# Mutating a nanobody against an SgcJ/EcaC family oxidoreductase

A strand-borne phenylalanine, amid nonpolar side chains and flanked by a helix and acidic loops, marked the site on the target, an SgcJ/EcaC family oxidoreductase from an Actinomycetes bacterium. All structures and effects described here were computed from predicted interfaces, not measured.

Target sequence: MTVAEVDAVAQAFHDGVANRDAAGLASLYAENGRFLPAGMEPCEGRTEIQSAMQQLLDMGARSLDVEPLDVREAGDMTIEYGRYTLGIEPEGGEAMTEIGKYVVVHEAQQDGSTKIVLDIFNSNTPAG

Starting nanobody: EVQLVESGGGLVQAGGSLRLSCVASGINLGNNGVAWYRQPPGNERDWVATIFLGFRVEADSVKGRFTVSRDNAKNTLYLQMNSLEPEDTATYYCWDRKMKIWGQGTLVTVSS

Predicted starting complex, target first:
Amino acid sequence: MTVAEVDAVAQAFHDGVANRDAAGLASLYAENGRFLPAGMEPCEGRTEIQSAMQQLLDMGARSLDVEPLDVREAGDMTIEYGRYTLGIEPEGGEAMTEIGKYVVVHEAQQDGSTKIVLDIFNSNTPAG
Amino acid sequence: EVQLVESGGGLVQAGGSLRLSCVASGINLGNNGVAWYRQPPGNERDWVATIFLGFRVEADSVKGRFTVSRDNAKNTLYLQMNSLEPEDTATYYCWDRKMKIWGQGTLVTVSS
């Protein structure tokens, strides 16, 4: 992937959260993609990922900034390490910010698109 | 039947500690966004703490004093409350986002 293509995916995450578009967020993943939140079993496939994205929005996510920091090519795959900043306002709560890091693997598809096949992330906030 | 049952409330002096539990049955909490809310006497329900997708967030009023956690093997949500203040007096409720259900609540009274 080019720098512009990586930045376009980062923008799509930003826009998907701002527009509360769980289906649009899930469409960034391959049909067999994996979404790997800490402290739970993997979300496998677009249906489970869309449910996780809906949960993200419903639990108070309002904004998401994604900053790619290192991008490496390996054949049909692009490995991306980056930082995210998630704005959260729980119902009845105040606005707050969660900062974390991720590793995402993008894979070229037969139709010429590129989709996320693996996405692991975790917060920088100490576990207590 | 899906049910959330809170326990661990009681009377405690200011500066004390309590640990609240919310045990779920009929639903697996490990897959859900779950939260603690509290309702002070004569007031509206206030958000306390939330776990979802590996995120753990606490309200500023309780940050550093309260810790939310989850034990997936016991299907239980916890709230560890330290350095309790009279303003923490409330009925504490567990909430599950997926089923949109509340527990029955557990009363915490903090005396000065």

Numbering ran sequentially along each chain, without an antibody scheme, making that phenylalanine target Phe121. Each round mutated the running best, initially the starting nanobody, and was compared with it.

## Round 1: Phe52Leu and Phe55Thr

In the binder's CDR2, Phe52 lay against target Leu56, Met59 and Ile88, and binder Phe55 against target Tyr84, Leu86, Glu98 and Phe121. Replacing them with leucine and threonine was predicted to impair binding greatly. No reliable complex emerged, perhaps because smaller side chains left this largely nonpolar surface uncovered.

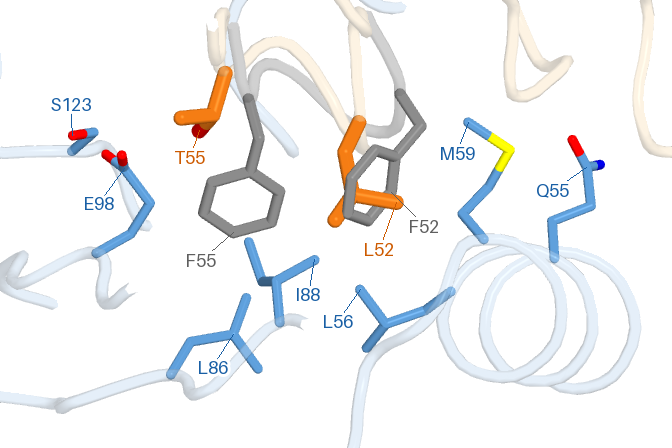
Phe52Leu and Phe55Thr, with old side chains gray, new ones orange, and target residues including Leu56, Met59 and Leu86 blue. The close-ups each come from a single predicted structure, whose polar contacts are dashed; only those that persist from model to model count as bonds in the text.

## Round 2: Asn32Tyr and Val57Leu

Asn32Tyr changed a CDR1 residue that grazed target Gln55, and Val57Leu a CDR2 residue resting on target Met96 and Glu98. The pair was predicted to impair binding. Leucine added target Ile88, while tyrosine still only brushed Gln55, so the contacts did not explain the decline.

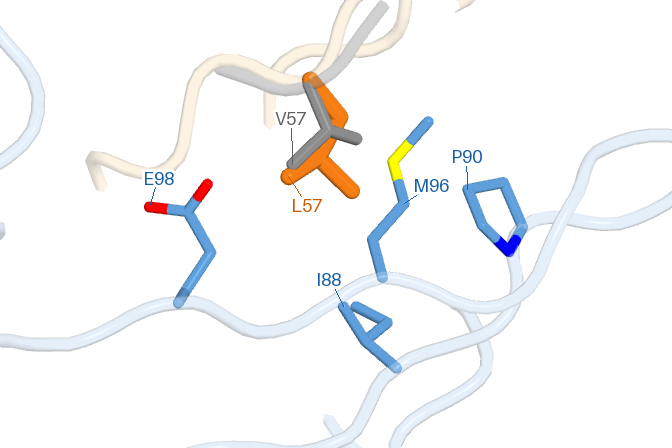
Val57Leu beside target Ile88, Met96 and Glu98.

## Round 3: Leu53Arg and Phe55Leu

Leu53Arg replaced a CDR2 residue touching target Pro37, Met40, Ala52, Gln55 and Leu56, while Phe55Leu removed the ring beside target Phe121. A large impairment of binding was predicted. The nanobody could not be placed confidently, plausibly reflecting a charge in nonpolar surroundings, the missing ring, or both.

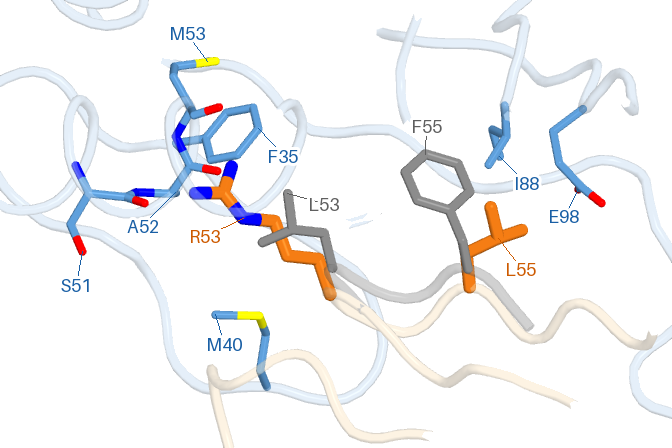
Leu53Arg and Phe55Leu overlaid on the earlier pose, with target Phe35, Met40 and Ile88.

## Round 4: Asn32Tyr and Glu58Tyr

Tyrosines replaced binder Asn32 and CDR2 Glu58, which skimmed target Gln55 and Met96, respectively. This was predicted to impair binding. Neither ring made firmer contact, while binder Phe55 lost target Glu98 and framework Asn72 lost its hydrogen bond to target Gly39, suggesting an indirect effect.

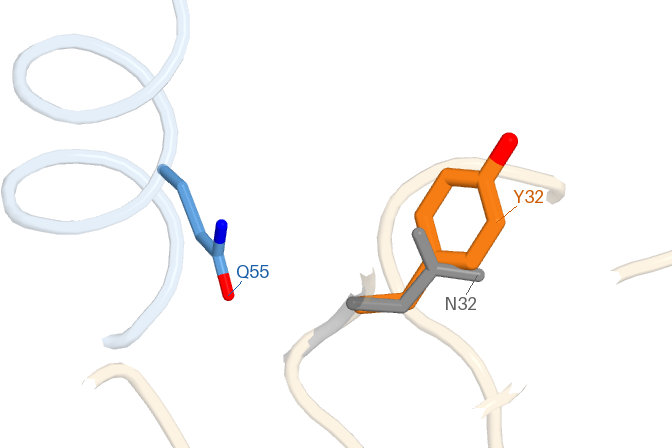
Asn32Tyr beside target Gln55.

## Round 5: Phe52Asn and Arg56Met

Phe52Asn removed the ring against target Leu56, Met59 and Ile88, and Arg56Met changed a CDR2 residue lightly touching target Glu98 and Ala127. Predicted binding was severely impaired. No dependable pose formed, possibly because a small amide suited those hydrophobic partners poorly.

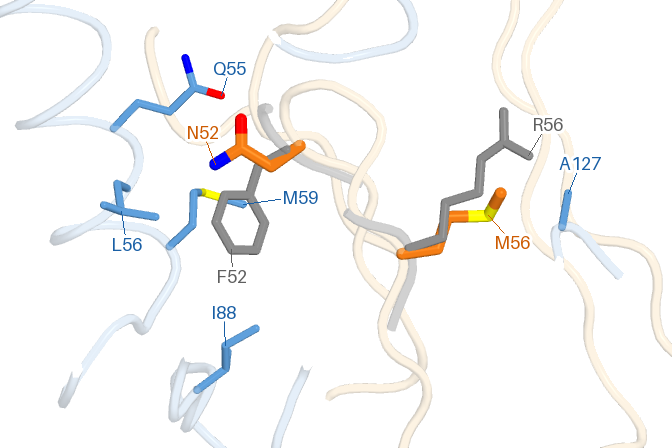
Phe52Asn and Arg56Met overlaid on the earlier pose, with target Leu56, Met59 and Ala127.

## Round 6: Asn31Lys and Val57Ile

Lysine replaced CDR1 Asn31, whose backbone hydrogen-bonded to target Gln55, and isoleucine replaced binder Val57 against target Met96 and Glu98. Together they were predicted to improve binding, and both entered the running best.

Lysine lay against target Glu41, which also gained a hydrogen bond from binder Asn28. Isoleucine met target Met59, Ile88, Pro90 and Met96, and binder Leu53 reached target Phe121. A positive charge near an acidic loop and broader hydrophobic coverage may each have helped.

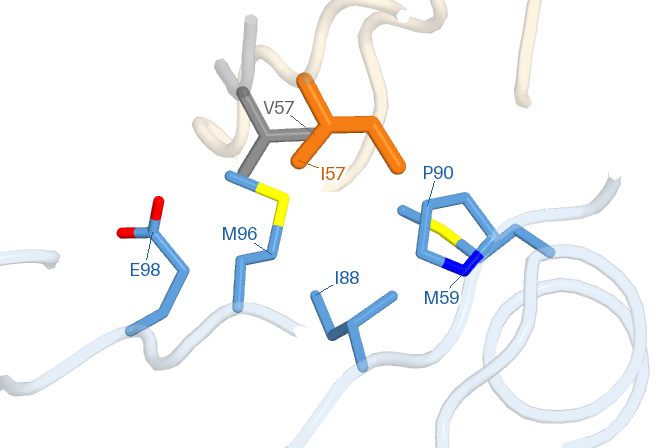
Val57Ile among target Met59, Ile88, Pro90 and Met96.

## Round 7: Gly30Thr and Phe55Gly

Gly30Thr altered a CDR1 glycine sharing a backbone hydrogen bond with target Glu41, while Phe55Gly deleted the side chain against target Tyr84, Leu86, Glu98 and Ser123. The mutations were predicted to impair binding sharply. No credible complex resulted, and the space vacated by the ring was a likely contributor.

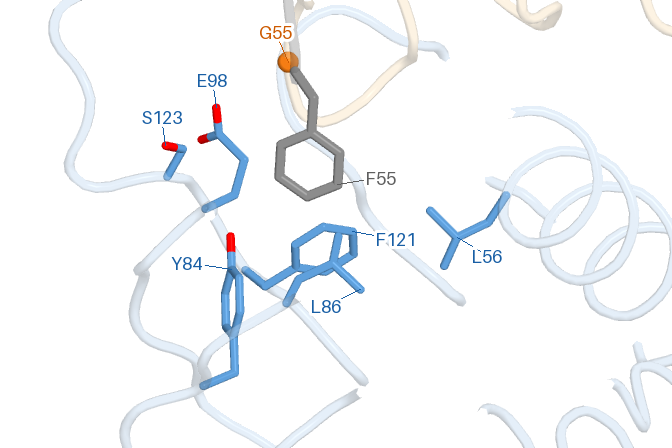
Phe55Gly overlaid on the earlier pose, with target Tyr84, Leu86 and Phe121.

## Round 8: Arg56Thr and Lys98Pro

Threonine replaced binder Arg56, now hydrogen-bonded to the backbone of target Ala127, and proline replaced CDR3 Lys98, which brushed target Ser51 and Gln55. Impaired binding was predicted. Proline rested on target Gln55, but threonine only grazed target Met96. Losing the hydrogen bond may have mattered, as may binder Phe55 losing target Tyr84 and Ser123.

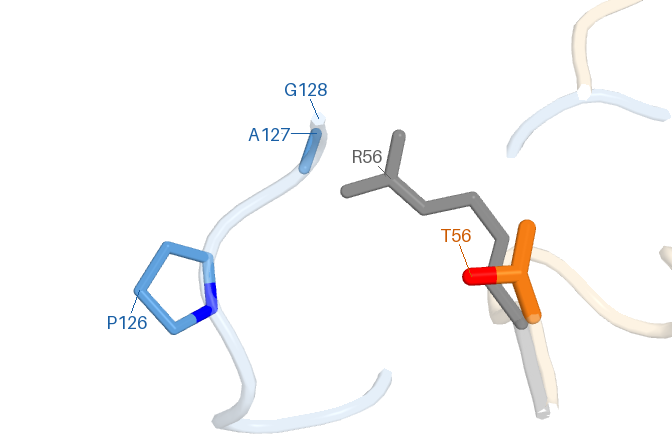
Arg56Thr near target Pro126, Ala127 and Gly128.

## Round 9: Gly54Asn and Phe55Trp

Gly54Asn changed a CDR2 glycine bonded backbone to backbone with target Ala38, and Phe55Trp enlarged the ring against target Tyr84 and Leu86. The combination was predicted to impair binding heavily. The pose became uncertain, perhaps through crowding of the loop.

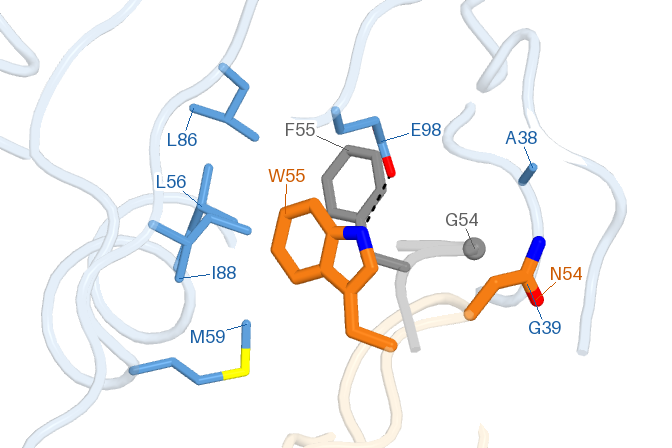
Gly54Asn and Phe55Trp with target Ala38, Leu86 and Glu98.

## Round 10: Gly30Asn and Gly33Thr

Asparagine and threonine replaced CDR1 Gly30 and Gly33, whose backbones hydrogen-bonded to target Glu41 and Gln55, respectively. The prediction was a large impairment of binding. Asparagine nonetheless contacted target Met40 and Glu41, and threonine added packing with target Met59 and another bond to Gln55. Binder Phe52 lost target Met40 and framework Trp47 lost target Pro90, but the contacts offered no clear explanation.

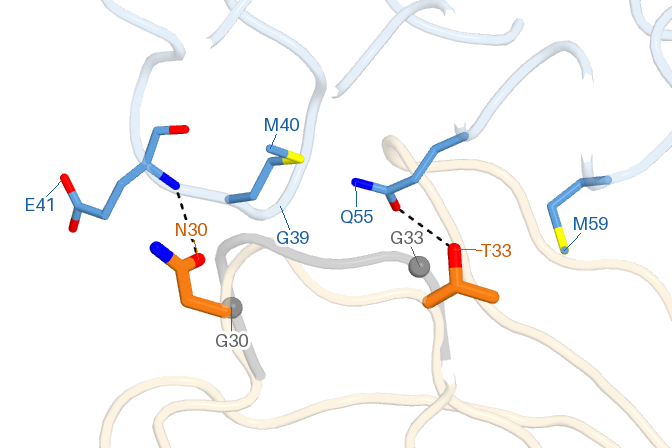
Gly30Asn and Gly33Thr with target Met40, Glu41, Gln55 and Met59.

## Round 11: Leu53Phe and Phe55Tyr

Leu53Phe enlarged a residue among target Phe35, Pro37, Met40, Leu56 and Phe121, and Phe55Tyr added a hydroxyl to the ring against target Tyr84 and Leu86. These were predicted to impair binding greatly. The new phenylalanine kept leucine's partners. Tyrosine hydrogen-bonded to target Glu98 but left Tyr84, Leu86 and Ser123, suggesting that accommodating the hydroxyl displaced the ring.

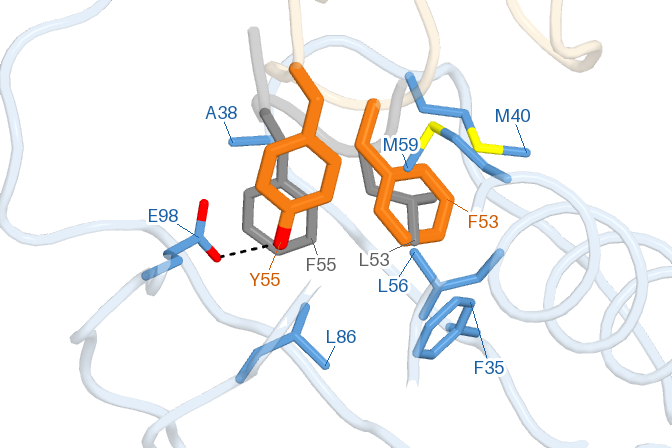
Leu53Phe and Phe55Tyr with target Phe35, Leu56 and Glu98.

## Round 12: Phe52Gly and Gly54Lys

Phe52Gly removed a ring now contacting target Met40, Ala52, Gln55, Leu56 and Met59, while Gly54Lys replaced the glycine bonded to target Ala38. Modelled binding was strongly impaired. No trustworthy arrangement was found, plausibly because hydrophobic cover vanished while a long, charged side chain crowded the loop.

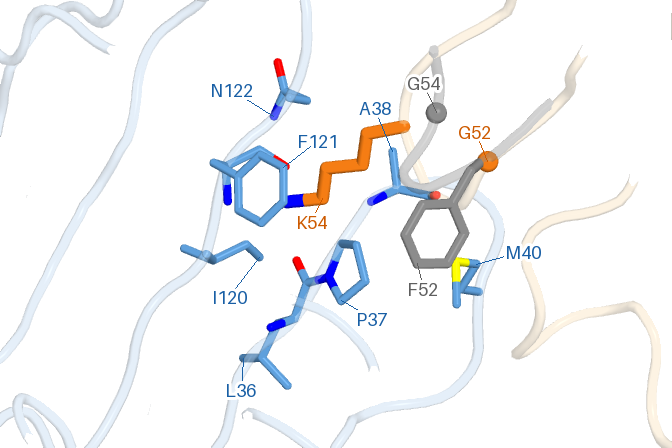
Phe52Gly and Gly54Lys overlaid on the earlier pose, with target Ala38, Met40 and Phe121.

## Round 13: Gly54Ala and Phe55Tyr

Gly54Ala added a methyl beside target Ala38, and Phe55Tyr modified the ring against target Tyr84 and Leu86. A severe impairment of binding was predicted. Alanine kept the backbone bond and tyrosine bonded to target Glu98, but binder Leu53 lost target Leu56 and Phe121. Even small additions apparently disturbed neighbouring packing.

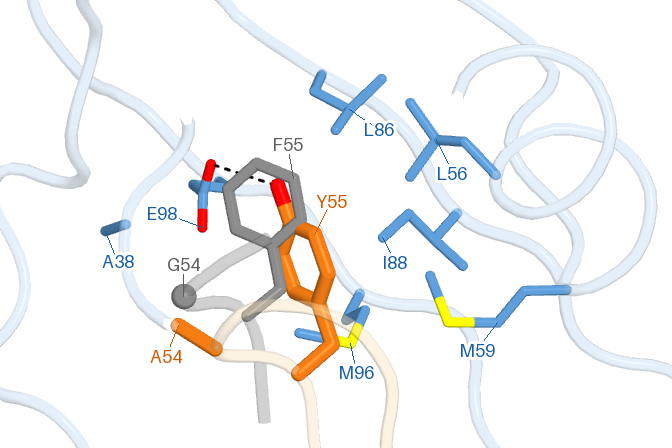
Gly54Ala and Phe55Tyr with target Ala38, Leu56 and Glu98.

## Round 14: Leu53Ile and Gly54Asn

Leu53Ile reshaped the side chain against target Phe35 and Phe121, while Gly54Asn replaced the backbone partner of target Ala38. They were predicted to impair binding greatly. The complex could not be modelled reliably, possibly because extra bulk near the backbone distorted CDR2.

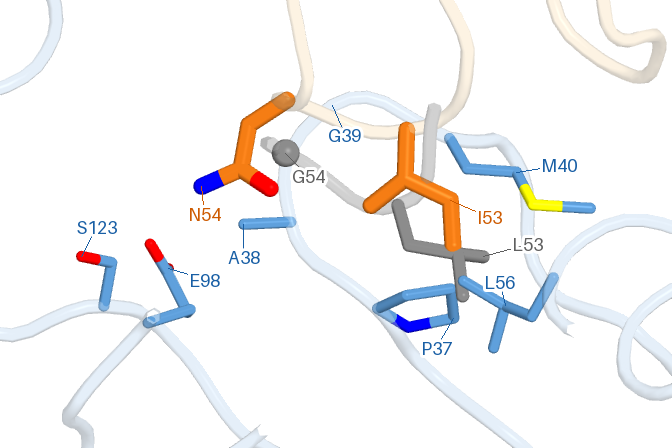
Leu53Ile and Gly54Asn with target Pro37, Ala38 and Met40.

## Round 15: Gly30Asp and Leu53Met

Gly30Asp changed the glycine bonded to target Glu41, and Leu53Met the leucine among target Phe35, Pro37, Met40, Leu56 and Phe121. Binding was predicted to improve, and this variant became the running best.

Aspartate contacted target Met40 and Glu41, bonding to the latter's backbone. Methionine traded target Met40 for Ala52, and binder Lys31 gained a bond to the backbone of target Pro42. Flexible methionine may have fitted the nonpolar cluster better. Asparagine had made the same contacts as aspartate in round 10, so those alone did not explain the gain.

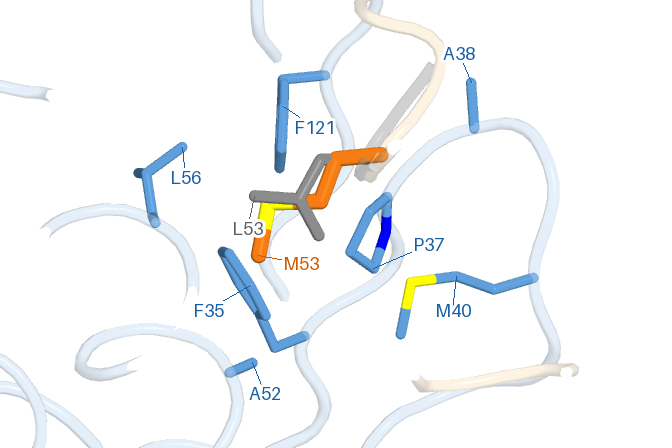
Leu53Met among target Phe35, Pro37, Ala52 and Phe121.

## Round 16: Lys31Asn and Phe55Leu

Lys31Asn removed a lysine that lay along target Met40 to Pro42 and formed a salt bridge with target Glu48. Phe55Leu replaced the ring against target Leu56, Leu86, Glu98, Phe121 and Ser123. The pair was predicted to impair binding severely. Leucine retained only target Glu98, the salt bridge disappeared, and binder Asp30 lost its packing and hydrogen bond, so both loops probably suffered.

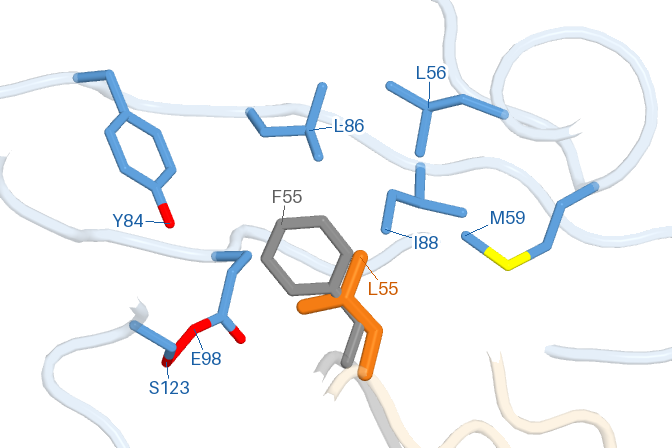
Phe55Leu with target Leu56, Leu86 and Glu98.

## Round 17: Gly33Leu and Glu58Tyr

Leucine replaced binder Gly33, whose backbone bonded to target Gln55, and tyrosine replaced binder Glu58, which had no consistent target partner. The mutations were predicted to improve binding and were carried into the running best.

Leucine kept the bond and settled against target Gln55 and Met59, although CDR3 Arg97 lost both those contacts. Binder Phe52 and Met53 gained target Met40. Tyrosine found no steady partner, making leucine's coverage of the helix the likelier cause, though it was never tested alone.

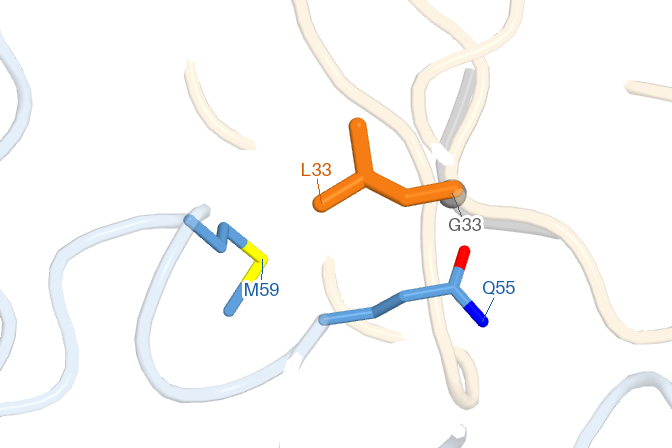
Gly33Leu beside target Gln55 and Met59.

## Round 18: Asp30Leu and Phe55Tyr

Asp30Leu changed the residue against target Met40 and Glu41, and Phe55Tyr the ring against target Leu56, Met59, Leu86, Glu98 and Phe121. Predicted binding was greatly impaired. Leucine lacked the hydrogen bond to target Glu41, tyrosine exchanged target Phe121 for Ile88, and binder Lys31 lost its bonds to target Pro42 and Gln55. A loosened CDR1 and a shifted ring may both have contributed.

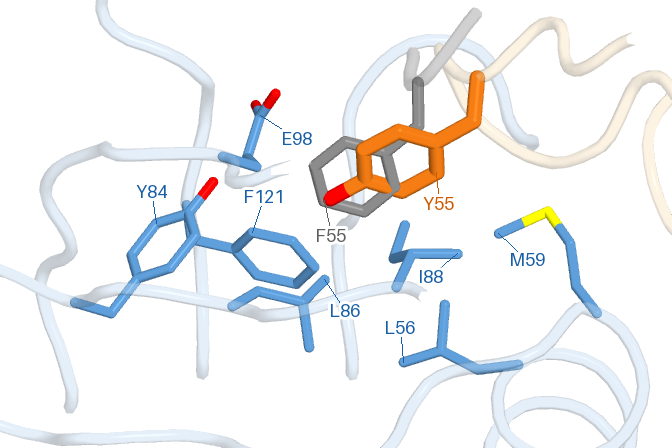
Phe55Tyr with target Leu86, Ile88, Glu98 and Phe121.

## The overall best and what the target favored

The round 17 design was the overall best, predicted to bind far better than the start. It carried Gly30Asp, Asn31Lys, Gly33Leu, Leu53Met, Val57Ile and Glu58Tyr.

Final nanobody: EVQLVESGGGLVQAGGSLRLSCVASGINLDKNLVAWYRQPPGNERDWVATIFMGFRIYADSVKGRFTVSRDNAKNTLYLQMNSLEPEDTATYYCWDRKMKIWGQGTLVTVSS

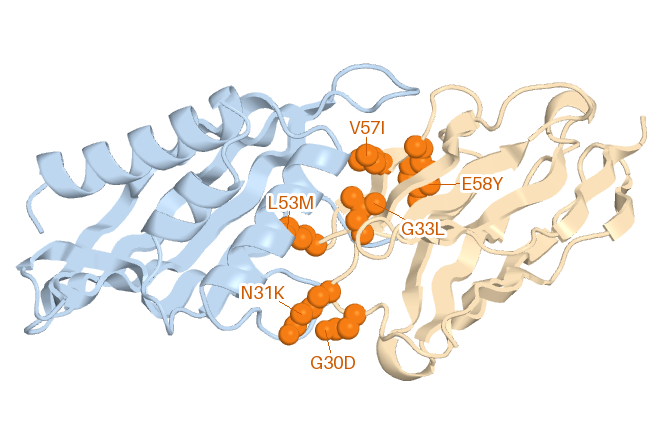
The final complex, with the target pale blue, the binder pale orange, and side chains differing from the start as orange spheres.

Because mutations came in pairs, preferences at single positions remained inferences. The predictions favored a hydrophobic CDR2 at the heart of the interface: Phe52 against the target's helix, flexible Met53 against target Phe35 and Phe121, Gly54 pairing backbones with target Ala38, Phe55 against target Leu86 and Phe121, and Ile57 over target Ile88 and Met96.

In CDR1 they favored Asp30 bonding to the backbone of target Glu41, a positive Lys31 opposite target Glu48, and a nonpolar Leu33 on target Met59. Framework Trp47, Asp60 and Asn72 held the target's loops, and CDR3 Arg97 formed a salt bridge with target Asp58.

The predictions strongly disfavored every variant that shrank binder Phe52, gave binder Gly54 a side chain, or replaced binder Phe55, even with another aromatic. They favored preserving those residues while extending nonpolar packing and complementary polar contacts around them.